Interviewer: The target is a ricin B lectin domain-containing protein from Xylaria: MPQNDPLDGAIVSFINYGTGTALDLSEGSSRNETPIIGYKFHGHTNQQWRLQRVDSSTVWPTWKLINVASATVVDLYGGGSNNGNPIIGQVNQADNMNQLWYLVSADPLGRVVKIQNIRTGTYVNLLDGSVADGTKVTGYAGSVQDKNSHQLWRVLHIN

The starting minibinder has 63 residues: DEIDNLSDEEYEKLAKKLAKELKEKSKAAGGDPFVQFNPPPPKDKKSQREHIEYLREFLKYFQ

Here is the predicted structure of the unmutated complex.
Amino acid sequence: MPQNDPLDGAIVSFINYGTGTALDLSEGSSRNETPIIGYKFHGHTNQQWRLQRVDSSTVWPTWKLINVASATVVDLYGGGSNNGNPIIGQVNQADNMNQLWYLVSADPLGRVVKIQNIRTGTYVNLLDGSVADGTKVTGYAGSVQDKNSHQLWRVLHIN
Amino acid sequence: DEIDNLSDEEYEKLAKKLAKELKEKSKAAGGDPFVQFNPPPPKDKKSQREHIEYLREFLKYFQ
């Protein structure tokens, strides 16, 4: 019953478990291909993401991550599976798997997640786990069992 | 190996059963009500095994 998911419509920030920096849409820009980066948490709308449940005939809940500042979504550029593949803000597109994500709990109480692309199986990854503002966020290989903090995001509920 | 011999349909059924149980136990223990234990896309038997092991390891937390 996807429409009964209490996460649908929730506004969250994703805080990197290793660095404490946030998943950030650079400058809050609505331009296609705008970089998604790690940036010091400030709680403004470019670090806030509305979770939209996408109904699918496939097995598992899938999500669009809609930036509150821009209304654009998290997109895995070109659907590329290579490590380092850009993750960008992009106009919302129906039926585009590059914009569809699993939110995979990384702890038994669901407070930390890995964010996994449904097409490639790669994860939203803070490059080199760097704390520096402007650090690239990319697709990167991983597994549900690893403890790679570069791919671990604490879910901070805004609303 | 039990997991390696599952068909894709059997894997999905097992994974859903374990994820449902885990979600119920997590909620009962005061976990985040939005918790989700989604699988990775299953590209091969290794990924399916890793997913089942992930679910079972978390279920041990509640034993």

Where do they meet?

Designer: The binder's two helices flank a long loop, which crosses the target strand Y102 to S105. The helices reach target loops around W60 and P108. All structures, and the effects of every substitution, are computed rather than measured.

Interviewer: We open with S26W, F37Y and E50N. Binder S26 hydrogen-bonds to the backbone of target P108, F37 rests on target S105 and P108, and E50 grazes the surface. In which direction do they push binding?

Designer: Sharply downward, the prediction says. No reliable pose emerges. Tryptophan may be too bulky for serine's place, but no substitution is isolated.

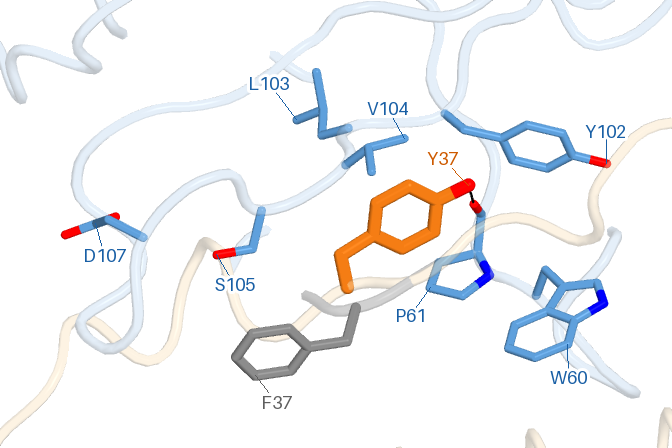
F37Y near target S105 and D107, with the old side chain gray, the new one orange and target residues blue. Throughout, dashed lines are the polar contacts of just the one model drawn; the text follows the consensus of the predictions, so the two can differ.

Interviewer: Binder D32 hydrogen-bonds to target H157 and L109, while F62 covers target P108 and L109. Would D32I with F62Q improve on the parent, our best design so far?

Designer: No, a large predicted setback, with no dependable pose. Losing either a polar partner for target H157 or an aromatic cover could be responsible.

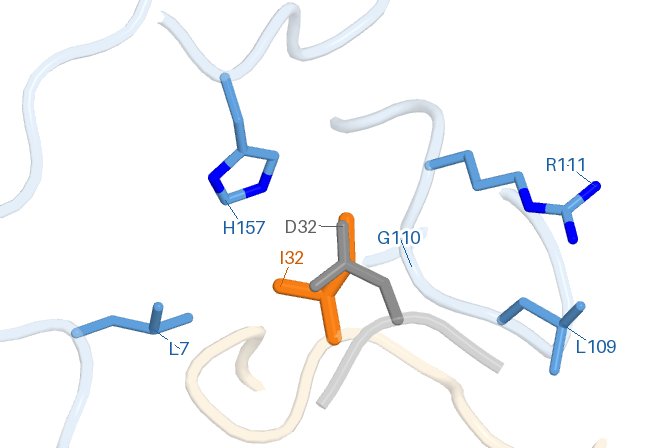
D32I beside target L109, R111 and H157.

Interviewer: In the binder loop, F34 touches target P6, L7 and H157, while N38 bonds to the target's P61 backbone and touches Y102. Do F34L and N38P weaken or strengthen the association?

Designer: They greatly strengthen it in the prediction, and this becomes the parent. L34 meets target L7, L51, L103 and V155, and P38 meets target W60, Y102 and V104. Leucine probably fits that aliphatic patch better, while proline offers a rigid, nonpolar ring to the aromatics. The credit can't be divided.

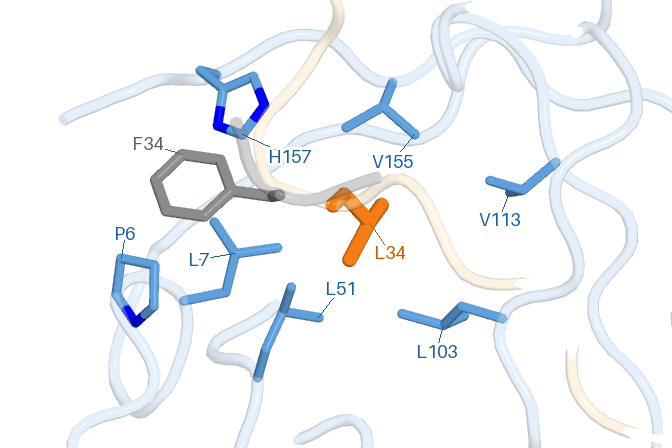
F34L among target L7, L51, L103 and V155.

Interviewer: Next are K16L, V35A and E50K. Binder K16 touches target V59, V35 touches target G110, and E50 grazes target Q145. Tighter or looser?

Designer: Tighter, as modelled, and all three carry forward. L16 spans target V59 and W60, A35 only brushes the surface, and K50 has no lasting contact. Extra hydrophobic packing from the first helix is one possible reason.

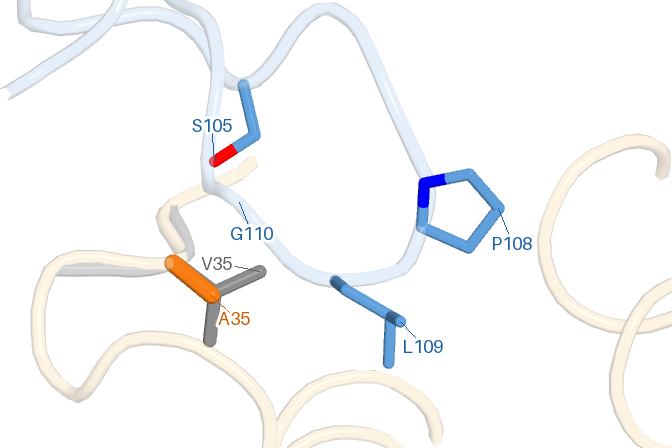
V35A near target S105, L109 and G110.

Interviewer: Binder P39 lies against target W60, and P40 skims target Q116 and Y123. True or false: P39V with P40T would favor binding.

Designer: False; they are predicted to disfavor it strongly. V39 scarcely reaches target W60, T40 meets target Y102 and Q116, and L34 leaves target L103 and V155. Replacing both prolines may shift the loop.

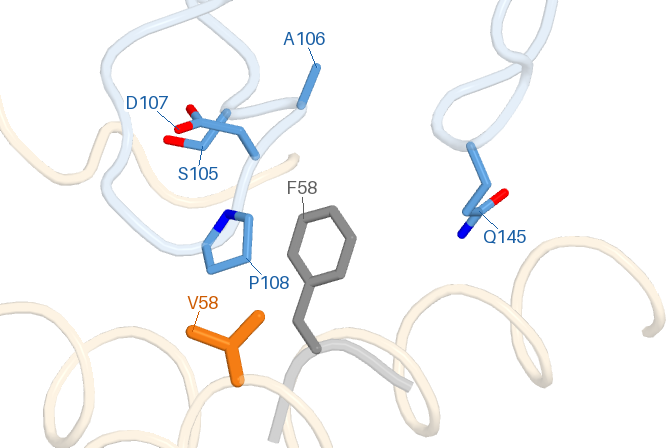
F58V near target A106, D107 and P108.

Interviewer: Before that round, though, comes G30Y with F58V, on the same parent. Binder G30 bonds through its backbone to target R111, and F58 covers target A106 to P108. Would that pair favor binding?

Designer: No, predicted binding falls steeply, with no trustworthy pose. The loop may need glycine's flexibility, or valine may be too short for the ring's job. Neither that pair nor P39V with P40T is kept.

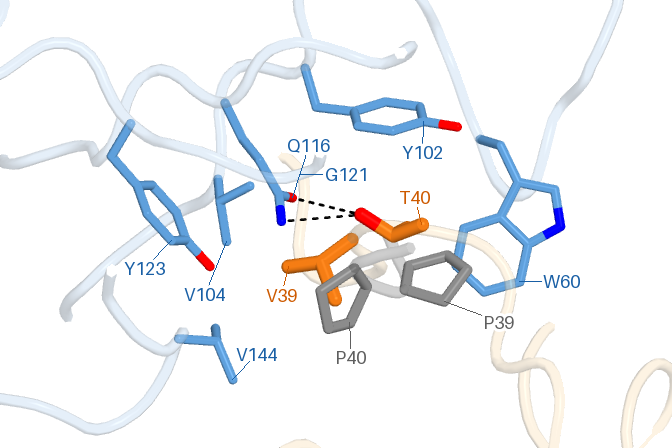
P39V and P40T near target W60, Y102 and Q116.

Interviewer: Is the interaction likely to be reinforced by P39G with P42A? Binder P39 still touches target W60, and P42 has no lasting contact.

Designer: Yes, it is predicted to be reinforced, giving a new parent. G39 only grazes target W60 and Y102, and A42 stays clear, so contacts don't explain the gain. Since glycine also loosens that W60 contact, its loss alone is unlikely to explain the valine variant's result.

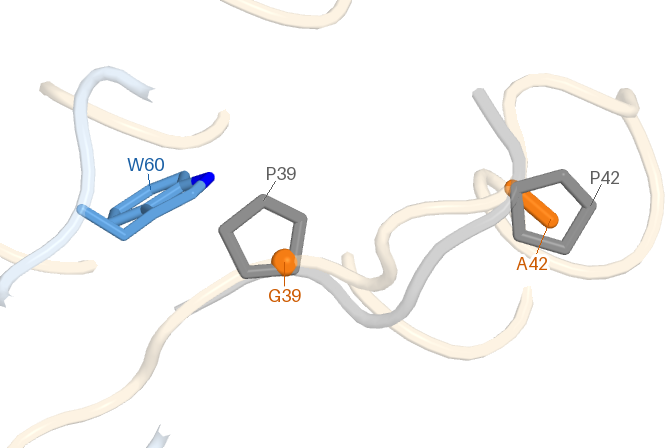
P39G and P42A with target W60.

Interviewer: L16K, L34F and P38N restore starting residues. They replace contacts with target V59 and W60, the L103 patch, and the W60, Y102 and V104 cluster, respectively. Which way does binding move?

Designer: Far downward, by prediction. K16 keeps only target V59, F34 returns to target P6, L7 and H157, and N38 touches target W60 and P61. This supports the value of those nonpolar contacts as a group.

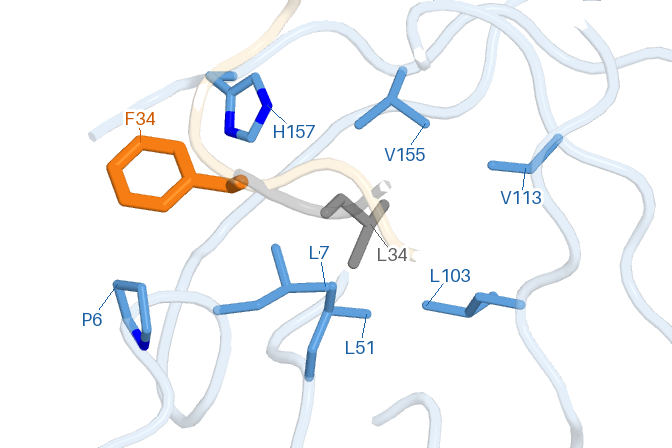
L34F among target P6, L7, L103 and H157.

Interviewer: Binder G30 bonds to target R111, and D32 to target L109 and H157. Would G30W with D32H be an improvement?

Designer: No, a severe computed setback, without a reliable pose. Two larger side chains may crowd the turn leaving the first helix.

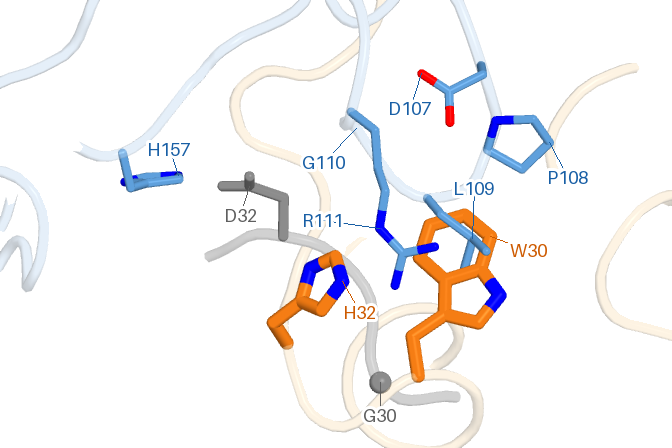
G30W and D32H laid onto the parent's pose, near target L109, R111 and H157.

Interviewer: Binder Q36 hydrogen-bonds to target W63 and pairs backbones with target S105. Y54, on the second helix, also bonds to that serine's backbone. Do Q36H and Y54D weaken or strengthen the association?

Designer: They weaken it greatly in the model. H36 keeps the backbone pairing but loses target W63, and D54 touches only target Q145. Aspartate is probably too short to supply tyrosine's hydrogen bond, though either loss could matter.

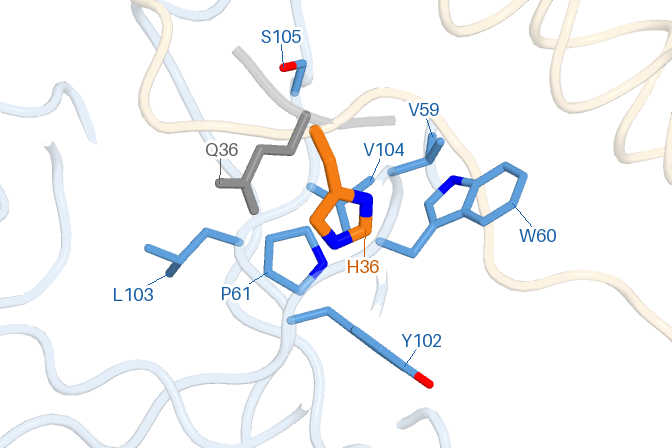
Q36H near target W60, P61, Y102 and S105.

Interviewer: Binder F58 and F62 together cover target A106 through L109. Is the variant with F58V and F62H tighter or looser?

Designer: Much looser, as predicted. Both new residues touch only target P108, and binder Y61 loses target L109. H62 gains a hydrogen bond to the target's P108 backbone, which apparently can't replace broad aromatic coverage.

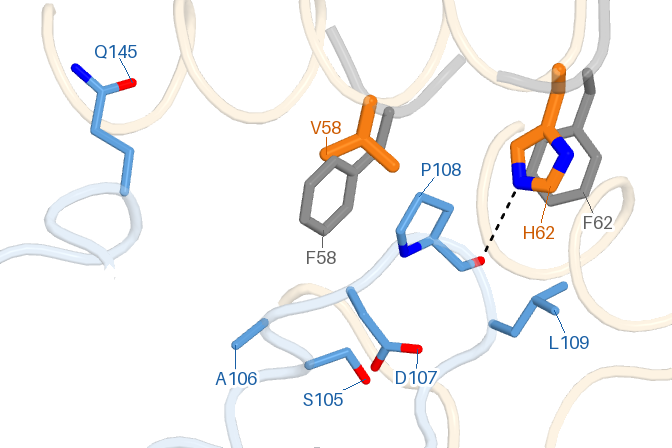
F58V and F62H along target A106 to L109.

Interviewer: This round brings A29F, P38M and P40L. Binder A29 skims target L109, P38 sits against target W60, Y102 and V104, and P40 has no stable contact. True or false: these would favor binding.

Designer: False; they are expected to disfavor it heavily, and no pose is dependable. The prolines may shape the loop, although added bulk at binder position 29 could also interfere.

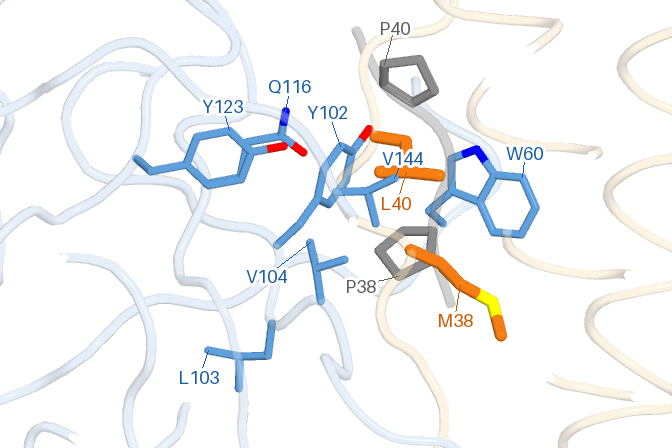
P38M and P40L laid onto the parent's pose, near target W60, Y102 and V104.

Interviewer: Binder A15 and A19 lie against target W60, while Y54 bonds to target S105. Are A15D, A19S and Y54W likely to reinforce the interaction?

Designer: No, it is predicted to be badly undermined. D15 still meets target W60, but S19 hardly does. W54 keeps target V144 and Q145 without the hydrogen bond. Polar groups beside the target's tryptophan and the missing tyrosine hydroxyl are both plausible costs.

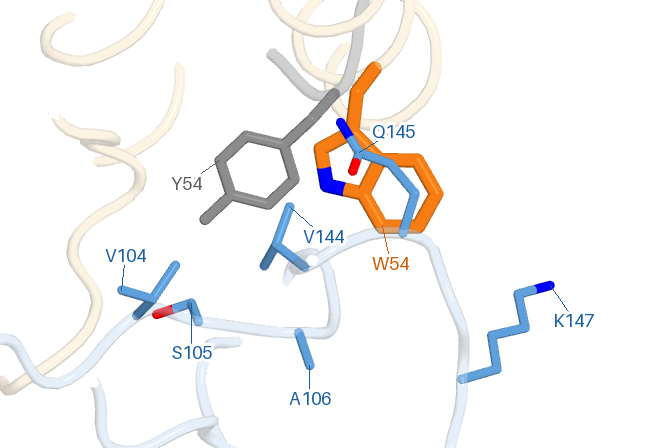
Y54W near target S105, V144 and Q145.

Interviewer: Where do L34K and P38W push binding? Binder L34 occupies the target's L7, L103 and V155 patch, and P38 adjoins target W60 and Y102.

Designer: Steeply downward in the prediction. K34 lies by target P6, L7 and H157, while W38 moves to target S105 and D107. Lysine's charge probably resists burial, and tryptophan seems too large for proline's place.

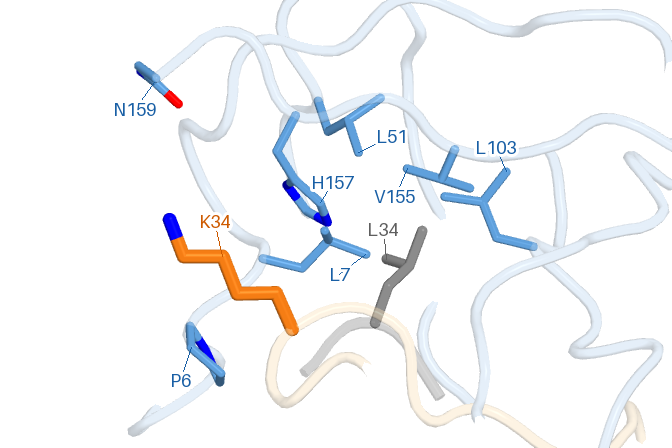
L34K near target L7, L103, V155 and H157.

Interviewer: Binder P41 touches target Y102, I118 and G121, and F58 covers target A106 to P108. Would P41F with F58E improve on the parent?

Designer: No, a major predicted setback. F41 relocates to target V59 and W60, where the first helix loses contacts, and E58 retains only target P108. The new ring may displace that helix, and glutamate may be repelled by target D107.

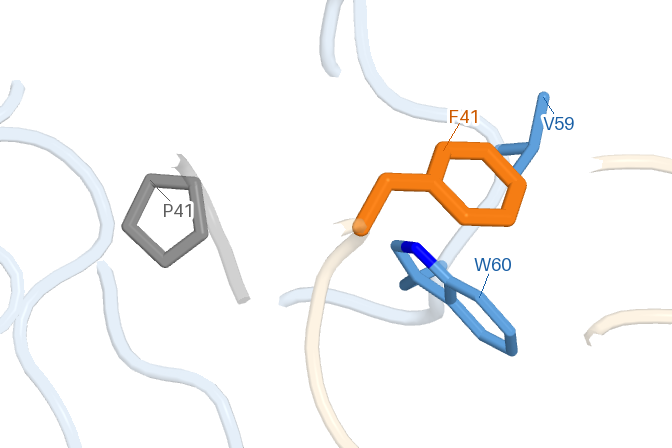
P41F near target V59 and W60, with the parent laid onto the new pose.

Interviewer: Binder D32 hydrogen-bonds to target H157, and P33 grazes target L7. Do D32H and P33V weaken or strengthen the association?

Designer: They weaken it markedly, as computed. V33 settles against target L7. H32 keeps its backbone bond to target L109 and touches target H157, but no longer bonds to it. Aspartate may matter here, though it is never replaced alone.

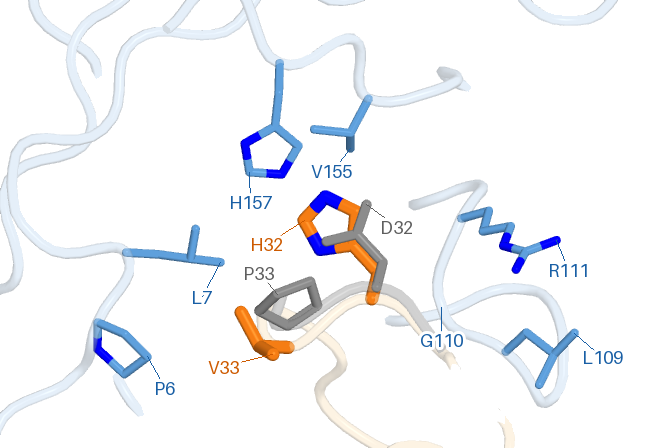
D32H and P33V near target L7, L109 and H157.

Interviewer: Binder A19 rests on target W60, and K50 has no lasting contact. With A19R and K50A, tighter or looser?

Designer: Far looser, by prediction. R19 only brushes target V59 and P61, A50 grazes target Q145, and binder Q36 loses target W63. Alanine's small, nonpolar side chain probably lets the helix sit close to the target.

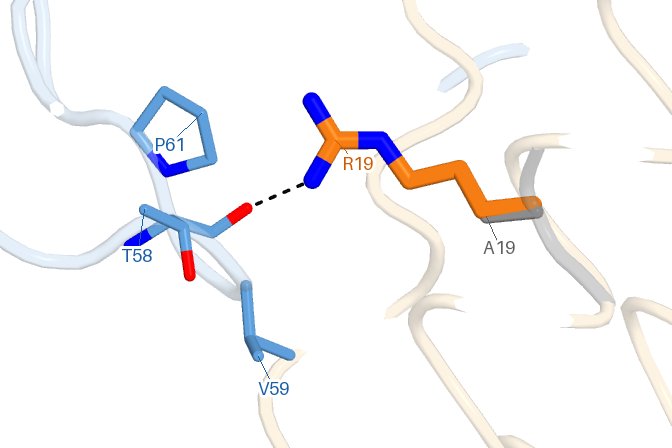
A19R near target T58, V59 and P61, with the parent laid onto the new pose.

Interviewer: Which design comes out best overall?

Designer: The one carrying K16L, F34L, V35A, N38P, P39G, P42A and E50K. Its modelled interface is confident, and its predicted binding is far better than the starting design's: DEIDNLSDEEYEKLALKLAKELKEKSKAAGGDPLAQFPGPPAKDKKSQRKHIEYLREFLKYFQ

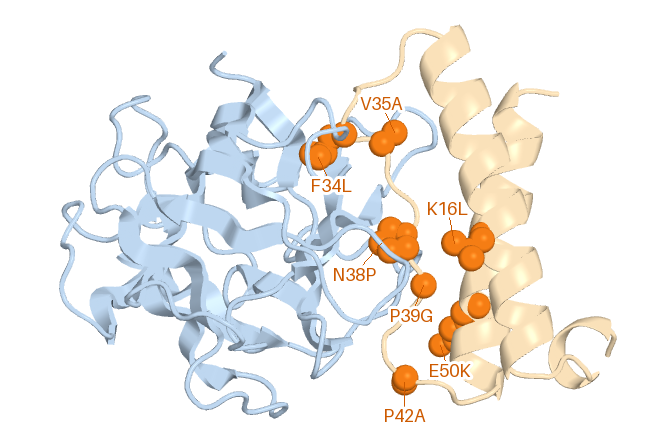
The final complex, with the target pale blue, the binder pale orange and side chains that differ from the start as orange spheres.

Interviewer: What does this target want from a binder?

Designer: The predictions favor compact nonpolar residues in the binder loop: L34 for target L7, L103 and V155, P38 for target W60, Y102 and V104, and P41 for target I118. Around target W60, they favor binder A15, L16 and A19. Over the target's P108 loop, they favor the binder's aromatic F58, Y61 and F62. Binder S26, D32, Q36 and Y54 supply hydrogen bonds, as does the backbone of G30.

They disfavor bulk at binder positions 30 and 38, charge at 15, 19, 34 and 58, and trimming the aromatic cover. Because every round combines substitutions, each single-position preference remains an inference.